Reshaping a minibinder against trigger factor

A loop methionine, greasy and flexible, stands out among the glycines and aromatic rings of this site. It belongs to the target, the FKBP-type PPIase domain of trigger factor from Prochlorococcus marinus, which is paired here with a 90-residue minibinder. All structures and outcomes come from computation, not from experiment.

Target sequence: GDIAVVSFKGKYKDSGKEIDGGTSESMDLELEKNKMIPGFVEGIVKMKIGDTKTLNLKFPEDYSHEDSRGKEAIFEVNLKDLKEKELP

Starting binder: GEEEEEEELKPLSKKEAKKAIRDIYNQIMMGKPPPSKEFRKEVKKAFNEVEDVIGKFTKKDVKEIKEGADTPEDFLALLKKVLKEKKAAS

The predicted pose of the binder on its target:
Amino acid sequence: GDIAVVSFKGKYKDSGKEIDGGTSESMDLELEKNKMIPGFVEGIVKMKIGDTKTLNLKFPEDYSHEDSRGKEAIFEVNLKDLKEKELP
Amino acid sequence: GEEEEEEELKPLSKKEAKKAIRDIYNQIMMGKPPPSKEFRKEVKKAFNEVEDVIGKFTKKDVKEIKEGADTPEDFLALLKKVLKEKKAAS
């Protein structure tokens, strides 16, 4: 499994409010074992290093925080680097 | 493998350790409201305590916290446990 180094900023589509915990200047994100919402990793797999992409995602209907459940989110993501996992 | 085990036991730098732990916390907190002031204070204290055990915090410790924490409360409890273990090993 590869590791993506990303920056991102997320906000709710309907309100435009920034998502609490939805912003990072730099995160080492393991593509196979991560805690990101569904679609996030899938959206960055096709990116090239240096790309910025807007992802339209949706919090799952069973998300642990009720106020986020089913809400659409817009993430602006920059792929800063892509690393091979040195150890499995 | 033996190289995998050795790599996981290597100490992380201050920057590496704090970043790794912050990345886990941020992933857990995505979409959640800020916790209580008391809880945030304890998290900040625990993050600062990582500096006290620099040289002893490893990738294995990060993995333990990541795999064991699904809630902010789990994260804080596991981080405190690891910190206590590292301080006792001093």

That methionine is target Met36, and the binder's second helix meets it with Gln27 and Met30. Each variant is built on the template, the best design so far, and compared with it.

Upon Q27V+P33S, the complex is predicted to form less readily. Binder Gln27 lies against target Met27, Lys35 and Met36 and hydrogen-bonds to the Lys35 backbone, while binder Pro33 rests on target His65. Valine cannot make that bond and serine offers less nonpolar surface, but the variant has no reliable modelled position, so either cause is an inference.

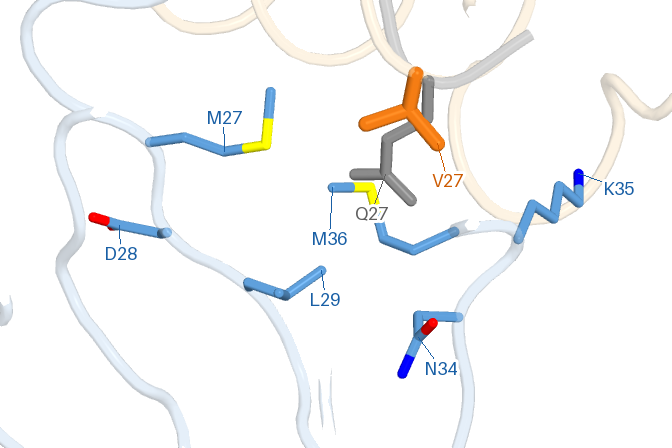
Q27V by target Met27, Lys35 and Met36, with the old side chain gray, the new one orange and target residues blue. Each close-up shows one of several predicted models, with close polar atoms joined by dashes; only those that persist from model to model count as bonds in the text.

Our model estimates that E4I+K19Y+P34H diminishes binding. Binder Lys19 forms a salt bridge with target Asp28, which neutral tyrosine cannot keep. This is a plausible cost, though the new contacts are uncertain and binder Glu4, which touches target Leu87, also changes, as does binder Pro34.

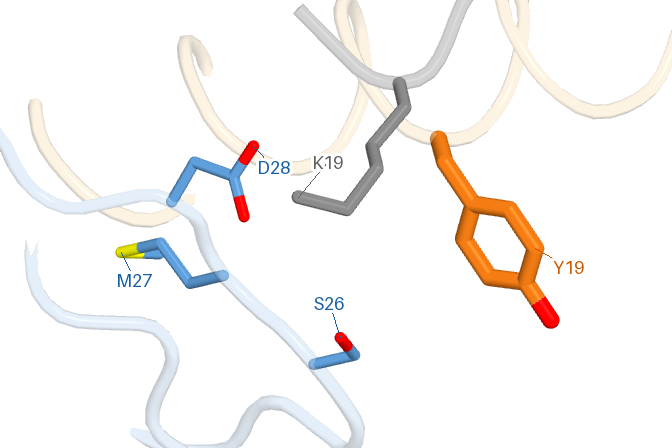
K19Y beside target Ser26, Met27 and Asp28.

Put simply, K19N+K32I+A69Q is expected to make the binder stick less tightly. The charge facing target Asp28 goes again, and isoleucine cannot reproduce the hydrogen bond from binder Lys32 to target Ser64. Binder Ala69 bonds through its backbone, which glutamine could in principle still do.

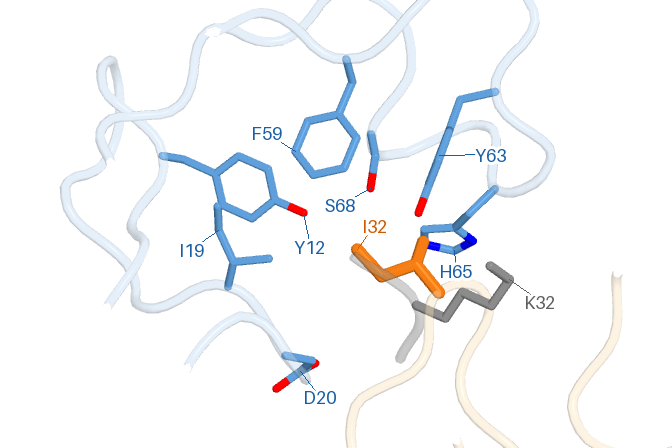
K32I, overlaid on the template's pose, near target Tyr63 and His65.

Upon E7Y+D23Q, the modelled complex forms less readily. Binder Asp23 sits close to target Asp28, so removing a negative charge looks attractive. Yet it also bonds to that residue's backbone and touches target Met27, a fit that longer glutamine may spoil. The loss of binder Glu7, against target Leu87, could contribute too.

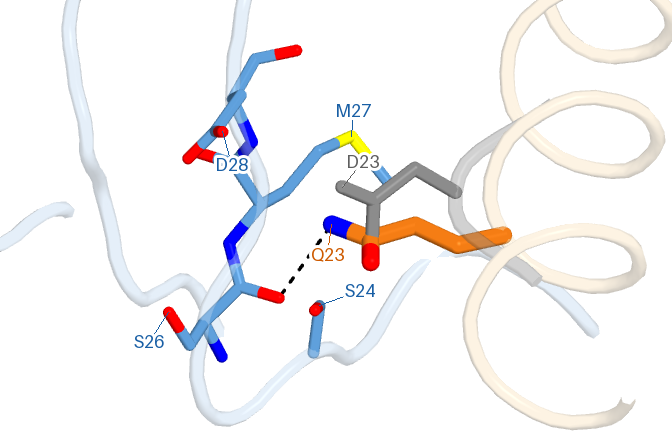
D23Q beside target Met27 and Asp28.

Our model estimates that Q27L+K32R+P34G weakens binding. Leucine gives up the glutamine's bond to the target Lys35 backbone, while arginine keeps the charge at binder position 32 and glycine loosens the loop. Without a dependable structure, the contacts cannot say which matters.

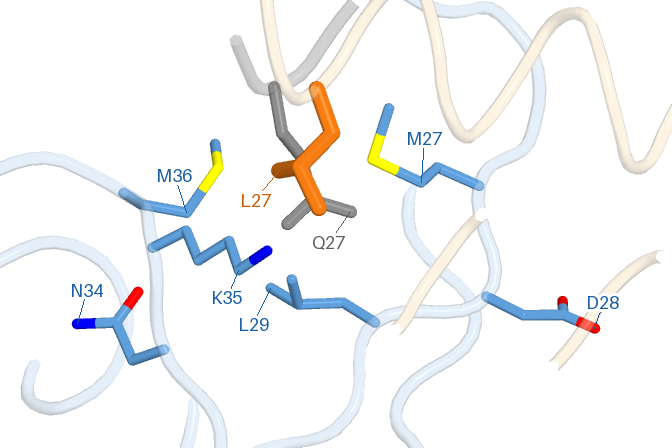
Q27L among target Met27, Lys35 and Met36.

In short, Q27I+G31N loosens the binder's predicted grip. Binder Gly31 makes backbone hydrogen bonds to target Asp20 and Ser68, and a side chain might disturb them. Isoleucine also repeats the pattern of a branched, nonpolar residue at binder position 27 in a weaker variant.

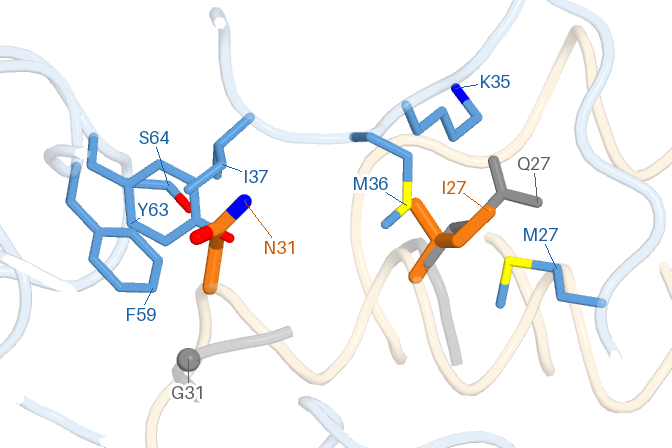
Q27I+G31N, overlaid on the template's pose, near target Met36 and Tyr63.

Upon G31K+S36D, the complex is computed to form less readily. Binder Ser36 has no lasting contact with the target, so suspicion falls on the long lysine replacing a glycine that does, although the pair is not separated.

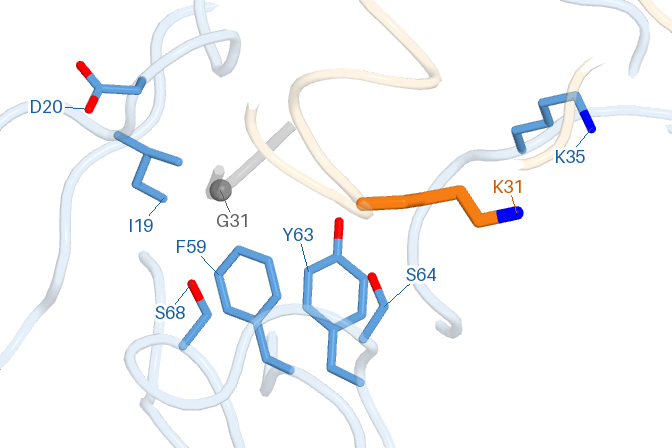
G31K, overlaid on the template's pose, near target Asp20 and Ser68.

By our model's estimate, D23V+N26G+M29R reduces binding. Valine cannot hydrogen-bond to the target Asp28 backbone as aspartate does. Binder Asn26 and Met29 only graze the target around Gly21, but glycine and valine are both poor helix formers and may unsettle the second helix.

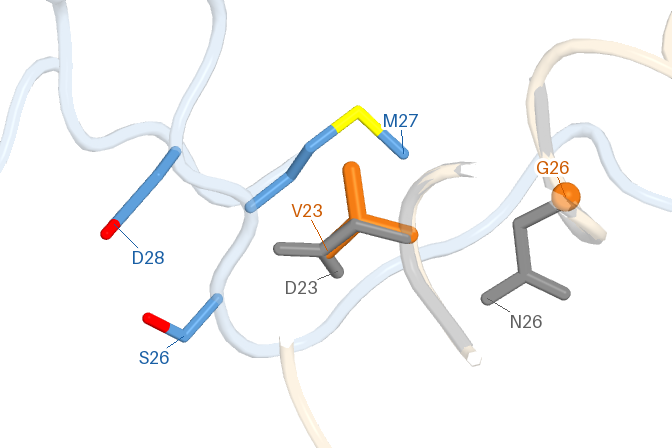
D23V+N26G, overlaid on the template's pose, by target Met27 and Asp28.

Put simply, E3N+D23T+I28F is predicted to make the binder hold less tightly. Threonine may not reach aspartate's backbone partner, and phenylalanine adds bulk where binder Ile28 leans on target Lys35. Binder Glu3 has only a glancing contact to lose.

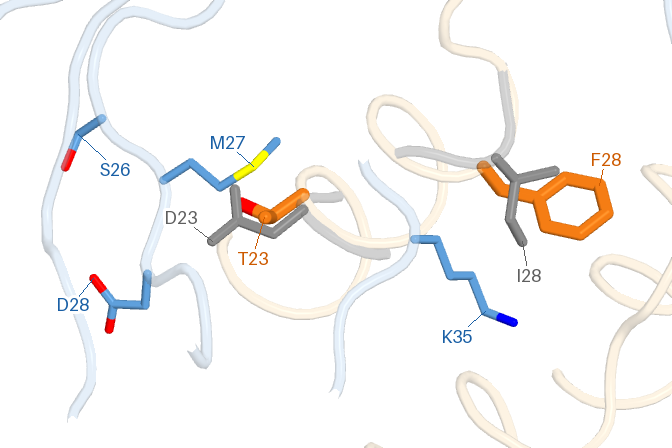
D23T+I28F, overlaid on the template's pose, by target Asp28 and Lys35.

Upon N26L+G31F+K66Y, the complex is predicted to form about as readily, and the template stays. Tyrosine cannot keep the salt bridge from binder Lys66 to target Glu30. The added nonpolar side chains might compensate, though no trustworthy structure shows this. Glycine at binder position 31 does not seem indispensable.

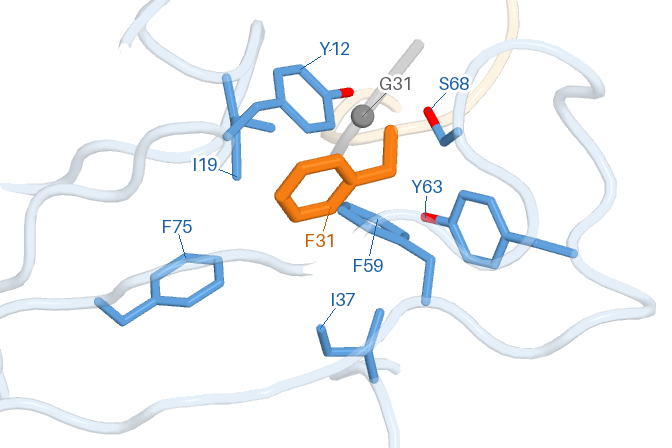
G31F, overlaid on the template's pose, among target Phe59, Tyr63 and Phe75.

Our model estimates that E3V+D23W diminishes binding. Binder Glu3 merely brushes target Leu87, whereas tryptophan puts a large ring where aspartate fits against target Met27 and Asp28. Four different replacements of binder Asp23 have now accompanied losses, suggesting that its hydrogen bond outweighs the charge repulsion.

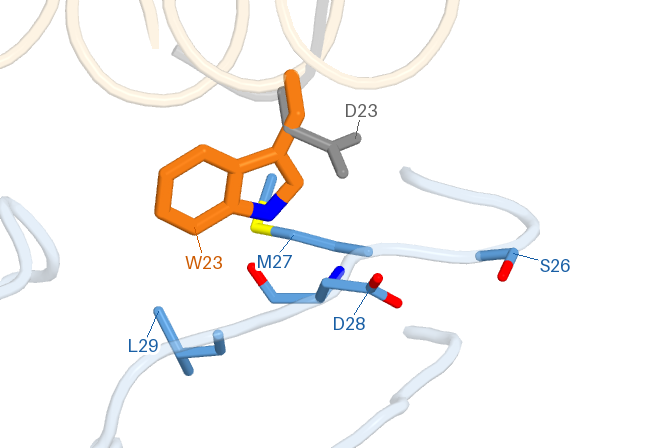
D23W, overlaid on the template's pose, by target Met27 and Asp28.

In plain terms, P33N+E73K is expected to make the binder stick more tightly, and this variant becomes the template. Binder Asn33 leaves target His65 and only skims Ser64, while binder Lys73 makes no steady contact, so the local contacts do not explain the gain.

The whole binder shifts, however. Its Tyr25 now hydrogen-bonds to target Asp20 and covers Gly21, and its Asn26 meets target Phe8. These gains may outweigh the hydrogen bonds lost from binder Gln27 to target Lys35 and from binder Met30 to target Tyr63.

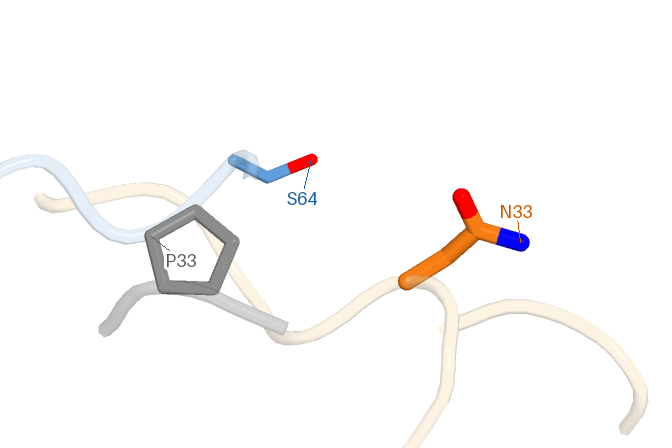
P33N beside target Ser64, with the old binder overlaid on the new pose.

Upon N26Q+M30A, the modelled complex forms far less readily. In the template, binder Met30 nestles among target Gly21, Gly22, Met36, Phe40 and Phe75, a largely nonpolar space that alanine cannot fill. Binder Asn26 bonds to the backbones of target Gly21 and Thr23, which glutamine may overshoot. Either replacement, or both, could account for the large loss.

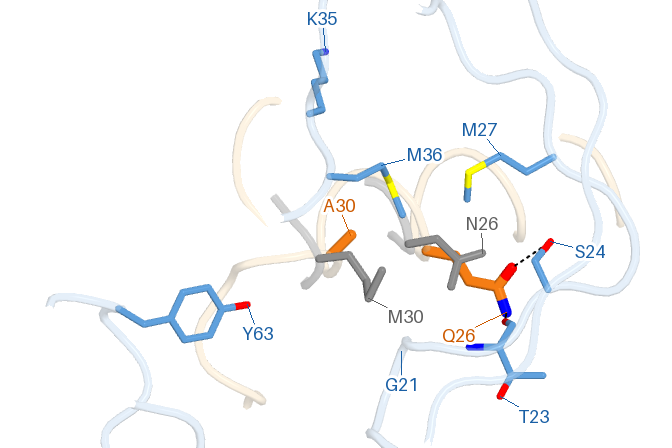
N26Q+M30A near target Gly21, Thr23 and Met36.

Our model estimates that Q27M+K32E+P34G greatly boosts binding, and all three replacements enter the template. Where glutamine made only light contact after the shift, binder Met27 settles against target Met27, Asn34 and Met36, plausibly because a flexible nonpolar chain suits the two methionines. Binder Glu32 keeps a backbone bond with target Lys35 and now lies against it, with opposite rather than like charge.

Binder Gly34 largely withdraws from target Tyr63, Ser64 and His65, while binder Asn33 gains backbone bonds to Ser64 and binder Pro35 reaches His65. A salt bridge from binder Arg40 to target Asp20 is lost. P34G also appeared in a weaker variant, so no replacement can take sole credit.

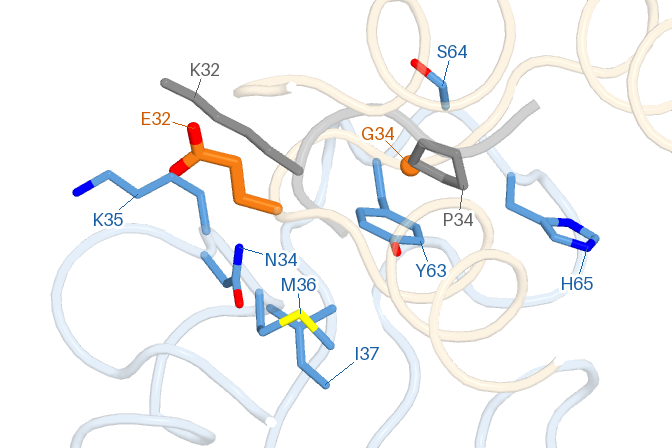
K32E+P34G near target Lys35, Ser64 and His65.

Put simply, E32P+P35G is predicted to make the binder stick less tightly. Proline touches target Asn34 and Met36 but has neither a charge nor a backbone NH, and the bond to target Lys35 disappears. Binder Gly35 trades side-chain contact with target His65 for a backbone bond. Despite gains elsewhere, binder Met30 loses target Phe40, and binder Arg40 loses its salt bridge to target Glu66.

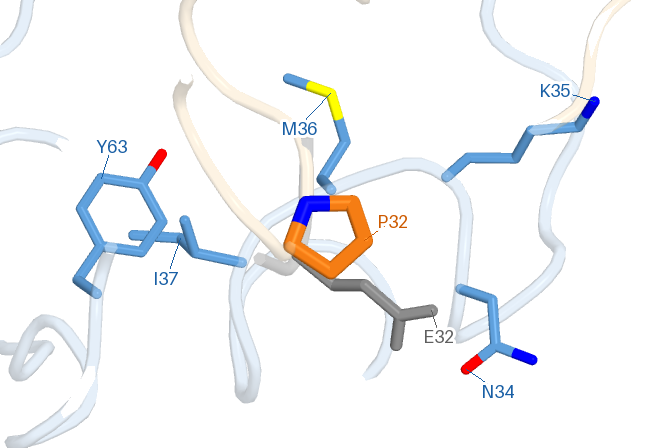
E32P beside target Asn34, Lys35 and Met36.

Upon R22K+E32P+P35G, the complex is again computed to form less readily than the template's. Binder position 22 hardly reaches target Thr23 with either side chain. The loop makes the same trades, and the links to target Lys35 and Glu66 vanish again, pointing to the shared pair as the likely cause.

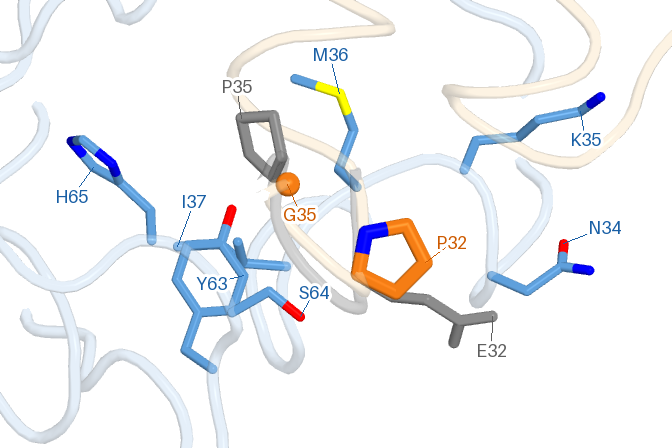
E32P+P35G near target Lys35, Met36 and His65.

The best design overall carries Q27M+K32E+P33N+P34G+E73K. It is predicted to bind far better than the starting binder, with a confidently modelled interface.

Final binder: GEEEEEEELKPLSKKEAKKAIRDIYNMIMMGENGPSKEFRKEVKKAFNEVEDVIGKFTKKDVKEIKEGADTPKDFLALLKKVLKEKKAAS

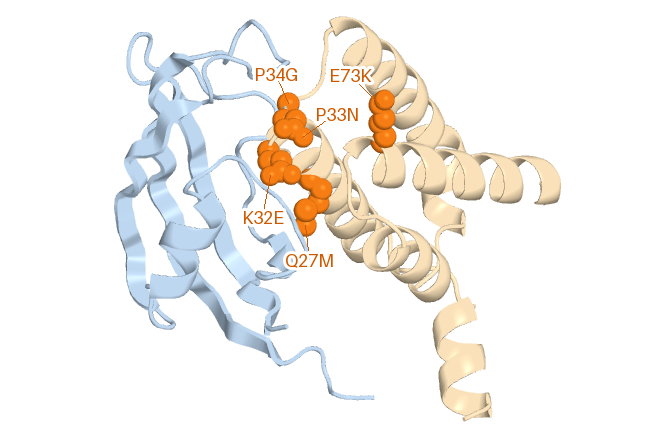
The final complex, with the target pale blue, the binder pale orange and side chains that differ from the start as orange spheres.

The predictions favor an interface carried by the binder's second helix and the loop after it. On the helix, they favor methionine at 30 against target Met36, Phe40 and Phe75, and methionine at 27 against target Met27 and Met36. Polar binder residues surround this center: Lys19 and Asp23 at target Asp28, Tyr25 at target Asp20, and Asn26 at the backbone of target Gly21 and Thr23.

In the binder loop, they favor Glu32 beside target Lys35, then Asn33, Gly34 and Pro35 along target Ser64 and His65, supported by binder Arg40 pairing with target Glu66. They disfavor variants that replace Lys19 or Asp23, shrink Met30 while lengthening Asn26, or pair Pro32 with Gly35, as well as those with a branched residue at 27 in the starting pose. Every replacement was tested in company, so these preferences are inferences from combinations.